# Editing a minibinder against histidinol-phosphatase

The starting design is a helical minibinder of 88 residues, and it has no well-defined position on its target, histidinol-phosphatase from Streptosporangiales. All structures and outcomes here are predictions, with no binding measurements behind them.

Target sequence: MNDLDLAHSLADAADRITLGGIGKADLEVREKPDSSLVTGVDIAVEQALLKLIDIKRPGDTVISEEMRHPHEGVRSGRCWIIDPLDHTSNYIRGIPVYGTLIALEDDGEPVVGMVSAPGIRSRWWAHTGRGAYANGDPIHVSRVSELSDAYLTIAAPHRWDDAGLLPSLMDLTRRCRHLYGSGGFWGHMLVAEGRLDISLDPWGMPWDLAAVATIVSEAGGRFSDLNGKYSIDNQAAVLTNGILHETVLGFLGRVRG

Starting binder: MRKPKSREELIEIVKEYFGDELSEEQVEDYADTLVGIAEEVPEKEANDEGEKMALAAKFLDKNPEDAEKFIILLAAIQAQGGIKKLFR

Folding the sequences together gives this model.
């Protein structure tokens, strides 16, 4: 079983658990110290995937959102990076846009990215050097070259405001053709499909970013932090069709400051 | 003390998750395994999700392919309220 086949098997396992749990009246929900939410489904997906990886790749390490110490591991060798249930708040409310994000790195270099969103019947994936796919079809970012034609999405406007970037962000949105109202992994994957041109998130941990960064890069686009550096460790996501990337960074101002 | 779900109730749970992949004989075999787990795992000790999965895995006497499906099944049951879904 190659790495991409394993990622599909992991996504299949996650999908069975998340589809089985959505809409259940007795869903356990807890609030974490950072005010984010976690459910019994998040934990169950994580535990299932950890066990399956241990069986199939006993030498591989795993970093996952709900582990007790998710930031203490050094990413070296073969490392799986997992968000067992992204958009937990949507899941709790029965909003079907939720997903499992799975990535594999080898010595810090991307190997596989996988996003599985069974509630919207969508799966995106990439293997480095092999291109990006959605539901089995090859995908590519758009060729939109002017902001006045660009569709963008943003996440977490309050975090942009906390960072002092809300005026710059709003200026960028006024320059674009259309502001689409759903950010996060789906917005990122719509950029990879060429349906949107820019997707911005002022926040993200490695498990939020690793899979989507790999997929958008293999689709011919660009992922960076707010300073234009390719890094999943700087808690920000700028995803574009590539053509627009430097223009977007210019509006955000952090590259020059 | 809660009573375990009936074998028929556990058959329906297995069918919900794996009815498209398992034969009727396999469904019954999985359900029989769940009956054994429910009888062996004290409800008080079943509150730690990781320990529940590890304890349940100790009762699997299956080839690797069946073990993978059973790991997924136990995780799916855990997601629906944990091992208490094996009780009435």
């Amino acid at each position: 079983m190659n790495d991409l086949d394993l990622a599909h098997s992991l996504a299949d396992a996650a999908d069975r658990i998340t589809l089985g749990g959505i809409g259940k009246a007795d869903l356990e929900v807890r609030e974490k110290p950072d005010s984010s939410l976690v459910t019994g489904v998040d934990i169950a997906v994580e535990q299932a995937l950890l066990k399956l990886i241990d069986i199939k790749r006993p030498g591989d390490t795993v970093i996952s959102e709900e582990m007790r110490h998710p930031h203490e591991g050094v990413r070296s060798g073969r490392c799986w990076i997992i968000d067992p249930l992204d958009h937990t708040s949507n899941y709790i409310r029965g909003i079907p846009v939720y997903g499992t994000l799975i990535a594999l790195e080898d010595d810090g270099e991307p190997v596989v990215g996988m996003v599985s969103a069974p509630g919207i019947r969508s799966r995106w994936w990439a293997h480095t050097g092999r291109g990006a796919y959605a539901n089995g079809d090859p995908i590519h970012v758009s060729r939109v070259s002017e902001l006045s034609d660009a569709y963008l999405t943003i996440a977490a406007p309050h975090r942009w405001d906390d960072a002092g970037l809300l005026p710059s962000l709003m200026d960028l949105t006024r320059r674009c053709r259309h502001l689409y109202g759903s950010g996060g992994f789906w917005g990122h994957m719509l950029v990879a499909e060429g349906r949107l041109d820019i997707s911005l998130d002022p926040w993200g941990m490695p498990w939020d970013l690793a899979a989507v960064a790999t997929i958008v890069s293999e689709a011919g686009g660009r992922f960076s932090d707010l300073n234009g550096k390719y890094s999943i460790d700087n808690q920000a996501a700028v995803l574009t069709n590539g053509i627009l990337h430097e223009t977007v960074l210019g509006f955000l101002g952090r590259v020059r400051g | 003390m809660r009573k375990p779900k009936s074998r028929e109730e556990l058959i329906e749970i297995v069918k919900e998750y794996f009815g498209d992949e398992l034969s009727e004989e396999q469904v019954e075999d999985y359900a029989d395994t769940l009956v054994g787990i429910a009888e062996e795992v004290p409800e008080k000790e079943a509150n730690d999700e990781g320990e529940k999965m590890a304890l349940a895995a100790k009762f699997l006497d299956k080839n690797p392919e069946d073990a993978e499906k059973f790991i997924i099944l136990l995780a799916a049951i855990q997601a629906q309220g944990g091992i208490k879904k094996l009780f009435r």

Each trial edits the best binder so far, called the reference, and is compared with it.

## Trial 1: Ile72→Phe and Ala76→Phe

Together, Ile72→Phe and Ala76→Phe rank worse than the starting design. They put aromatic rings on successive turns of binder helix 5. Neither design docks reliably, so contacts cannot explain the loss, and the pair is dropped.

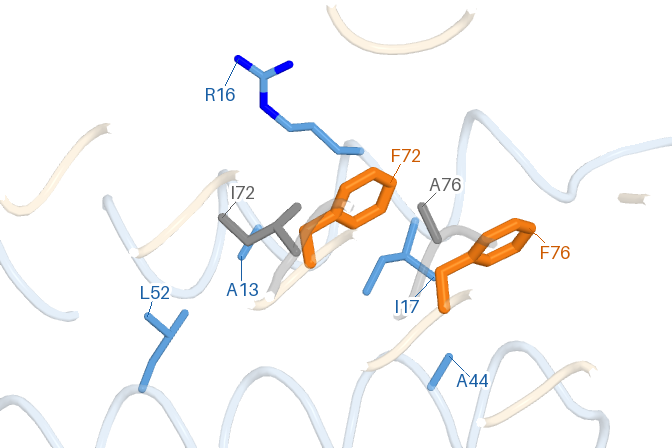
Ile72→Phe and Ala76→Phe near target Ala13, Arg16 and Ile17, with old side chains gray, new ones orange and target residues blue. Throughout, dashed lines are the polar contacts of just the one model drawn; the text counts only contacts that most of the models share.

## Trial 2: Gln78→Phe

Gln78→Phe leaves predicted affinity about the same. The ring replaces a polar amide on helix 5 but finds no consistent partner on the target. The starting design remains the reference.

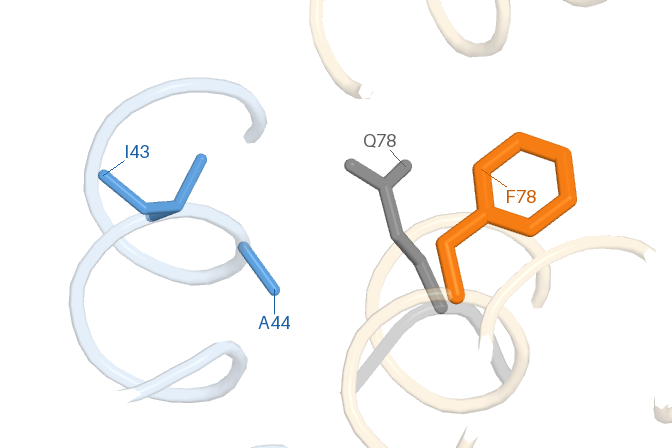
Gln78→Phe with target Ile43 and Ala44.

## Trial 3: Lys52→Phe

Lys52→Phe is predicted to boost binding. A flexible, positive side chain on binder helix 4 becomes a hydrophobic ring, and the binder now takes up a defined position. Phe52 only grazes target Gln47, so direct contact hardly explains the gain. This variant becomes the reference.

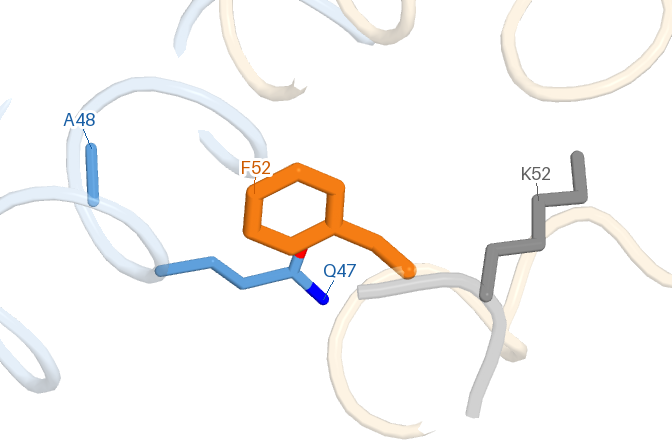
Lys52→Phe with target Gln47 and Ala48.

## Trial 4: Phe52→Gln

With Phe52→Gln, predicted affinity decreases. The light contact with target Gln47 disappears, and binder Asp20 loses its salt bridge to target Arg16. Since both lysine and neutral glutamine trail phenylalanine, the ring's shape or hydrophobicity probably matters beyond removing a charge. Phe52 stays.

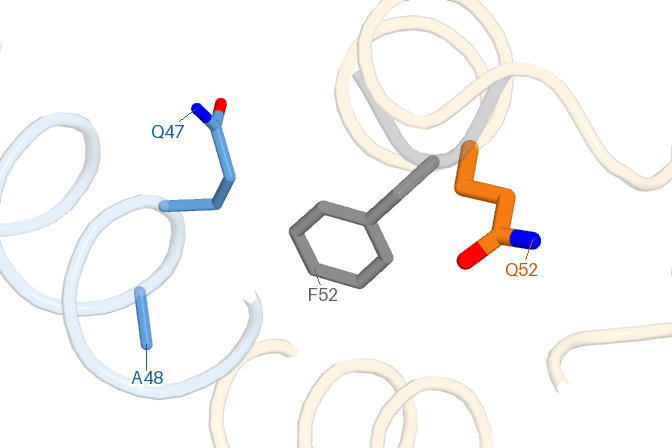
Phe52→Gln beside target Gln47 and Ala48.

## Trial 5: Phe18→Trp and Glu21→Tyr

The combination of Phe18→Trp and Glu21→Tyr ranks far worse. In the reference, Phe18 on helix 1 and Glu21 in a loop both lie against target Arg16, with Glu21 forming a salt bridge. The variant cannot be placed reliably and is discarded. Losing the negative charge could be responsible, as could fitting in the larger tryptophan.

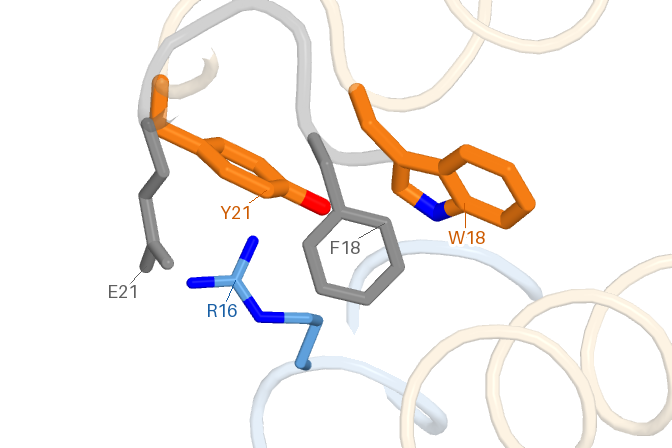
Phe18→Trp and Glu21→Tyr around target Arg16, with the variant overlaid on the reference pose.

## Trial 6: Ile71→Leu and Ile72→Thr

Ile71→Leu with Ile72→Thr is computed to be strongly unfavorable. From helix 5, Ile71 rests against target Ala48, Lys51 and Leu52, while Ile72 meets target Ala13 and Arg16. Reshaping the first and making the second smaller and more polar leaves the docking uncertain. The effects cannot be separated here, and both isoleucines stay.

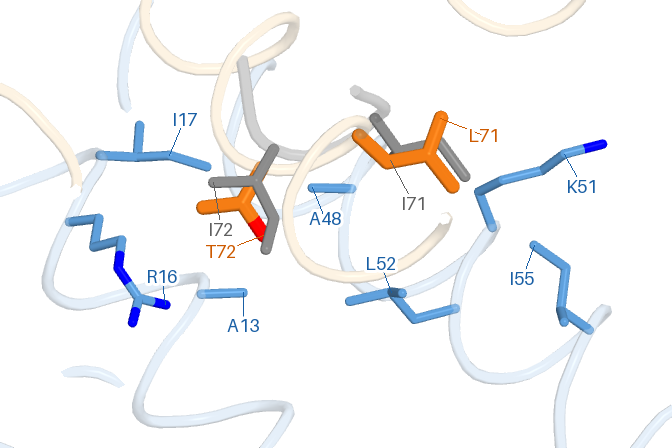
Ile71→Leu and Ile72→Thr among target Ala13, Arg16, Ala48, Lys51 and Leu52.

## Trial 7: Glu68→Val

Glu68→Val is inferior by the score. Binder Glu68, on helix 5, lies along target Leu52 and forms a salt bridge with target Lys56. Valine is shorter and cannot pair with that charge, which may be why the variant has no settled position. The reference keeps Glu68.

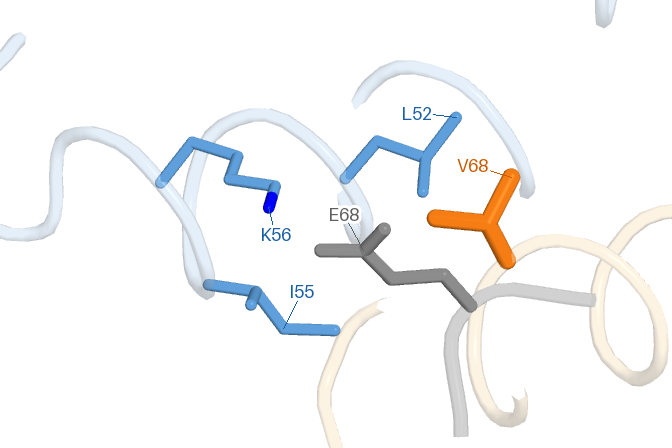
Glu68→Val with target Leu52, Ile55 and Lys56.

## Trial 8: Gln80→Asn

Gln80→Asn is predicted to diminish binding. From a binder loop, Gln80 hydrogen-bonds to the backbone of target Gly20, whereas the variant yields no dependable complex. Asparagine carries the same amide on a chain one carbon shorter, suggesting that reach matters. The edit is dropped.

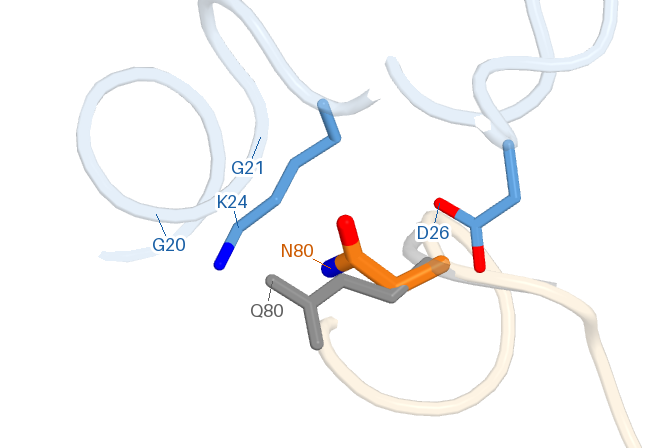
Gln80→Asn near target Gly20, Gly21, Lys24 and Asp26.

## Trial 9: Ile71→Tyr

Ile71→Tyr ranks worse. Isoleucine's packing against target Ala48, Lys51 and Leu52 gives way to an uncertain placement. A large ring with a polar tip plausibly fits poorly against this target helix, and Ile71 remains.

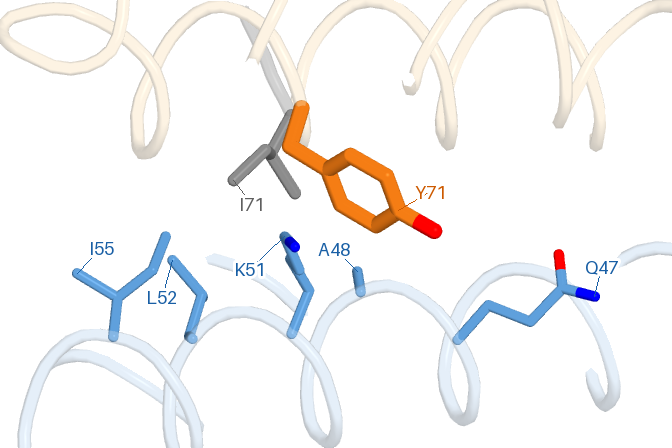
Ile71→Tyr with target Gln47, Ala48, Lys51, Leu52 and Ile55.

## Trial 10: Glu49→Phe and Leu55→Lys

Predicted affinity increases with Glu49→Phe and Leu55→Lys, both on binder helix 4. Glu49 sits near another negative residue, target Glu28, while its replacement settles against target Ile43, Ala44 and Gln47. Binder position 55 makes no lasting target contact in either form.

Exchanging repulsion for packing is the likelier explanation, although neither edit is tested alone. The gain comes despite losses elsewhere: the salt bridge from binder Glu16 to target Lys24, and the links to target Arg16 from binder Asp20 (a salt bridge) and Tyr17 (a backbone hydrogen bond). Both edits carry forward.

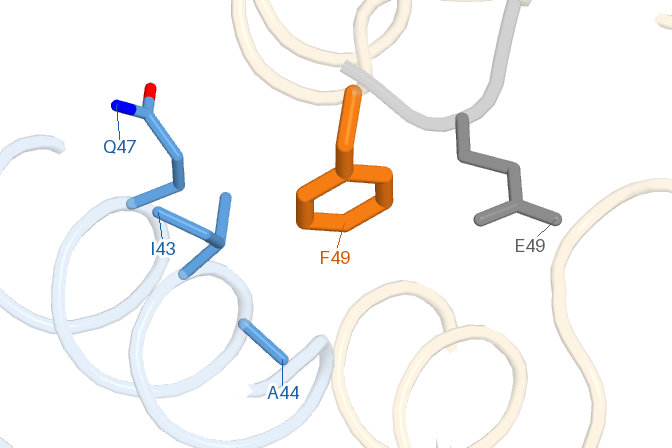
Glu49→Phe with target Ile43, Ala44 and Gln47, the old binder overlaid on the new pose.

## Trial 11: Ile71→Asp

Ile71→Asp is far inferior by the score and is not kept. Isoleucine offers a nonpolar surface to target Ala48, Lys51 and Leu52, and with aspartate no clear docking emerges. Burying a carboxylate here probably costs more than the nearby lysine can repay.

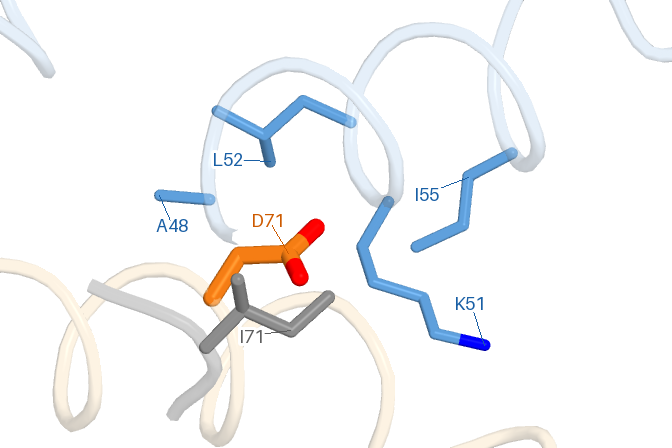
Ile71→Asp overlaid on the reference pose, with target Ala48, Lys51, Leu52 and Ile55.

## Trial 12: Ile71→Ala

Predicted affinity decreases sharply with Ile71→Ala. The binder again lacks a defined position, presumably because a methyl group cannot fill the space against target Ala48, Lys51 and Leu52. Being nonpolar and favoring a helix appears insufficient, and the reference is unchanged.

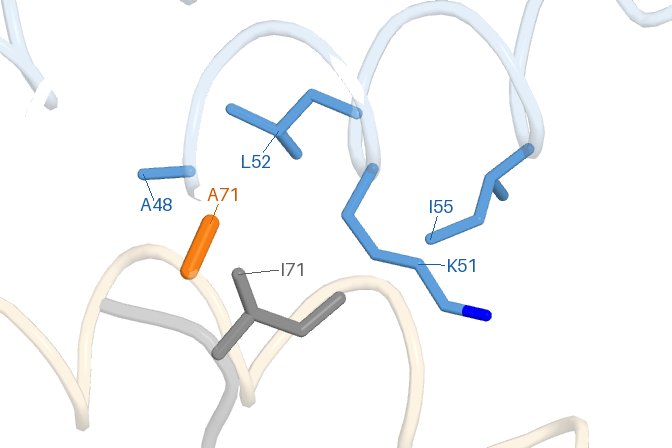
Ile71→Ala facing target Ala48, Lys51, Leu52 and Ile55.

## Trial 13: Ile72→Trp

Ile72→Trp ranks far worse. Isoleucine fits against target Ala13 and Arg16, but the tryptophan variant has no trustworthy placement. Its bulky indole may hold helix 5 away from the target. Ile72 stays.

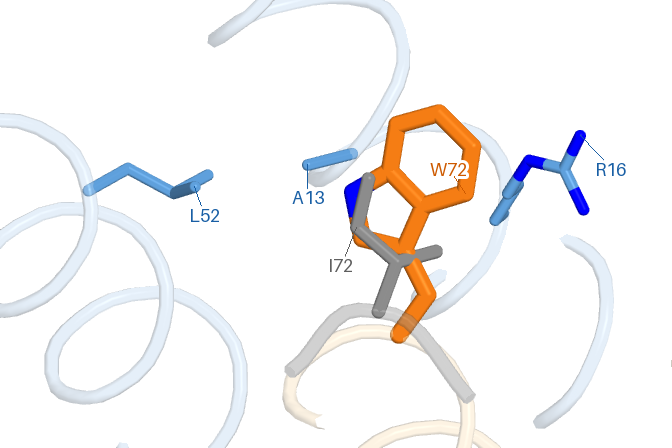
Ile72→Trp with target Ala13, Arg16 and Leu52.

## Trial 14: Ala76→Gln

Ala76→Gln is computed to be favorable. On helix 5, alanine only brushes target Ile17, while glutamine lies against target Arg16 and hydrogen-bonds to it. Binder Tyr17 also regains its backbone hydrogen bond to that arginine. A longer, neutral side chain that accepts hydrogen bonds seems well matched to arginine's donor groups. This variant is the new reference.

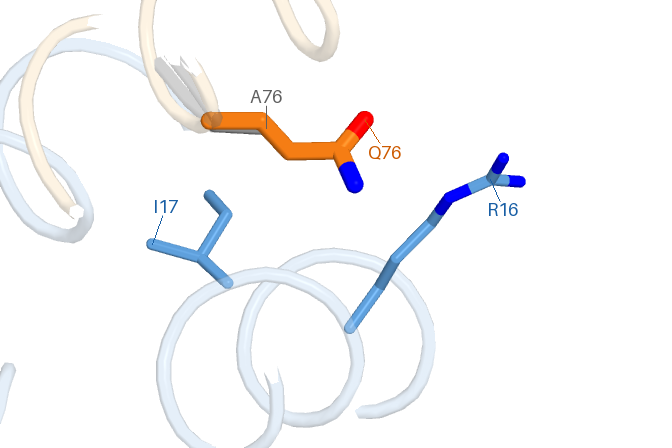
Ala76→Gln beside target Arg16 and Ile17.

## Trial 15: Ile71→Leu

On its own, Ile71→Leu is predicted to diminish binding greatly. The fit against target Ala48, Lys51 and Leu52 is replaced by uncertain docking. Leucine matches isoleucine in size but branches one carbon farther out, so shape appears decisive. This edit could account for the loss in trial 6, though the reference differs and Thr72 is not tested alone. Ile71 is retained.

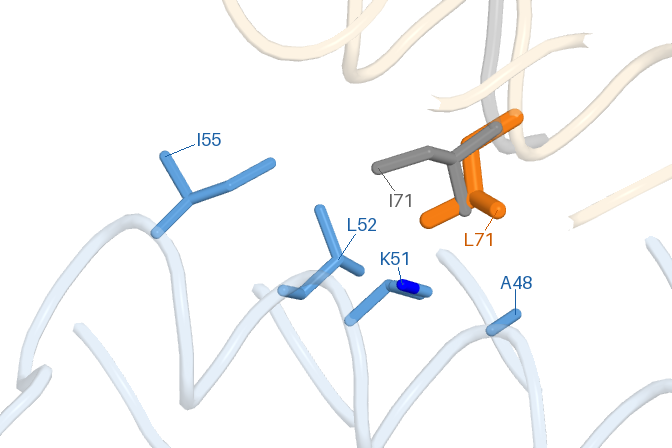
Ile71→Leu with target Ala48, Lys51, Leu52 and Ile55.

## Trial 16: Ile71→Val and Gln78→Val

Ile71→Val plus Gln78→Val ranks worse. Val71, branched near the backbone like isoleucine, still meets target Ala48, Lys51 and Leu52. Val78 only skims target Ala44, where glutamine packs more fully, and binder Ala79 gains contact with target Val41. Either shortened side chain could cause the decline, and neither is kept.

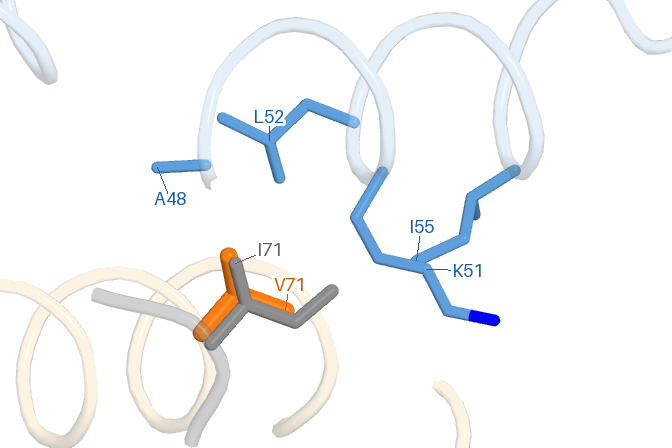
Ile71→Val against target Ala48, Lys51, Leu52 and Ile55.

## Trial 17: Gln76→Arg

Gln76→Arg is computed to be highly unfavorable. The new side chain rests on target Ile17, giving up glutamine's hydrogen bond and packing with target Arg16. Binder Tyr17, Phe49 and Gln80 lose their contacts with target Arg16, Ile43 and Lys24, respectively, although binder Ala79 picks up target Val41. Repulsion between the arginines may shift the whole binder. Gln76 stays.

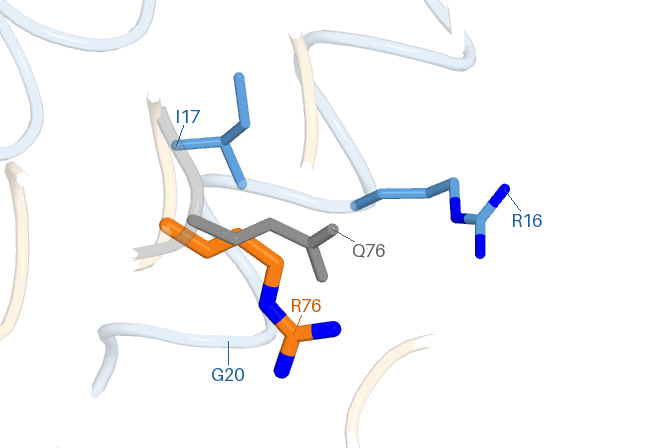
Gln76→Arg near target Arg16, Ile17 and Gly20.

## The final design and what the target favors

The best design overall comes from trial 14 and carries Glu49→Phe, Lys52→Phe, Leu55→Lys and Ala76→Gln. It ranks far better than the start, and its interface is predicted with moderate confidence.

Final binder: MRKPKSREELIEIVKEYFGDELSEEQVEDYADTLVGIAEEVPEKEANDFGEFMAKAAKFLDKNPEDAEKFIILLAQIQAQGGIKKLFR

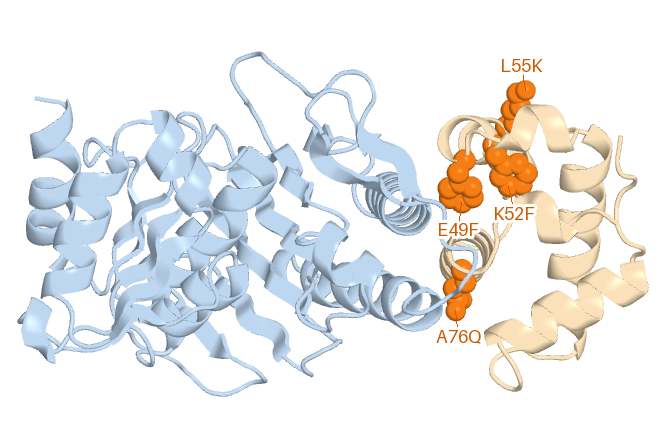
The final complex, with the target pale blue, the binder pale orange and side chains that differ from the start as orange spheres.

The predictions favor a closely fitted nonpolar face on binder helix 5: Ile71 against target Ala48, Lys51 and Leu52, Ile72 against target Ala13, and Ala75 against target Ile17 and Ala44. Binder Gln78 also rests on Ala44. Helix 4 extends this surface, with Phe49 on target Ile43, Ala44 and Gln47, and Met53 on target Lys51. Phenylalanine is preferred at binder position 52 too, for reasons the contacts leave open.

Around that core, the models favor complementary polar groups. Target Arg16 is held by the binder's Gln76 amide, Glu21 carboxylate, Phe18 ring and Tyr17 backbone. Binder Glu68 pairs with target Lys56, binder Asp48 pairs with target Arg68, and binder Gln80 reaches target Gly20 and Lys24. The roles of binder Tyr17, Asp48, Met53 and Ala75 rest on modelled contacts alone.

The predictions argue against changing the size, branching or charge of Ile71, placing a bulky ring at binder position 72, or putting a positive charge at 76. They favor keeping an acid at binder position 68 and the full length of glutamine at 80.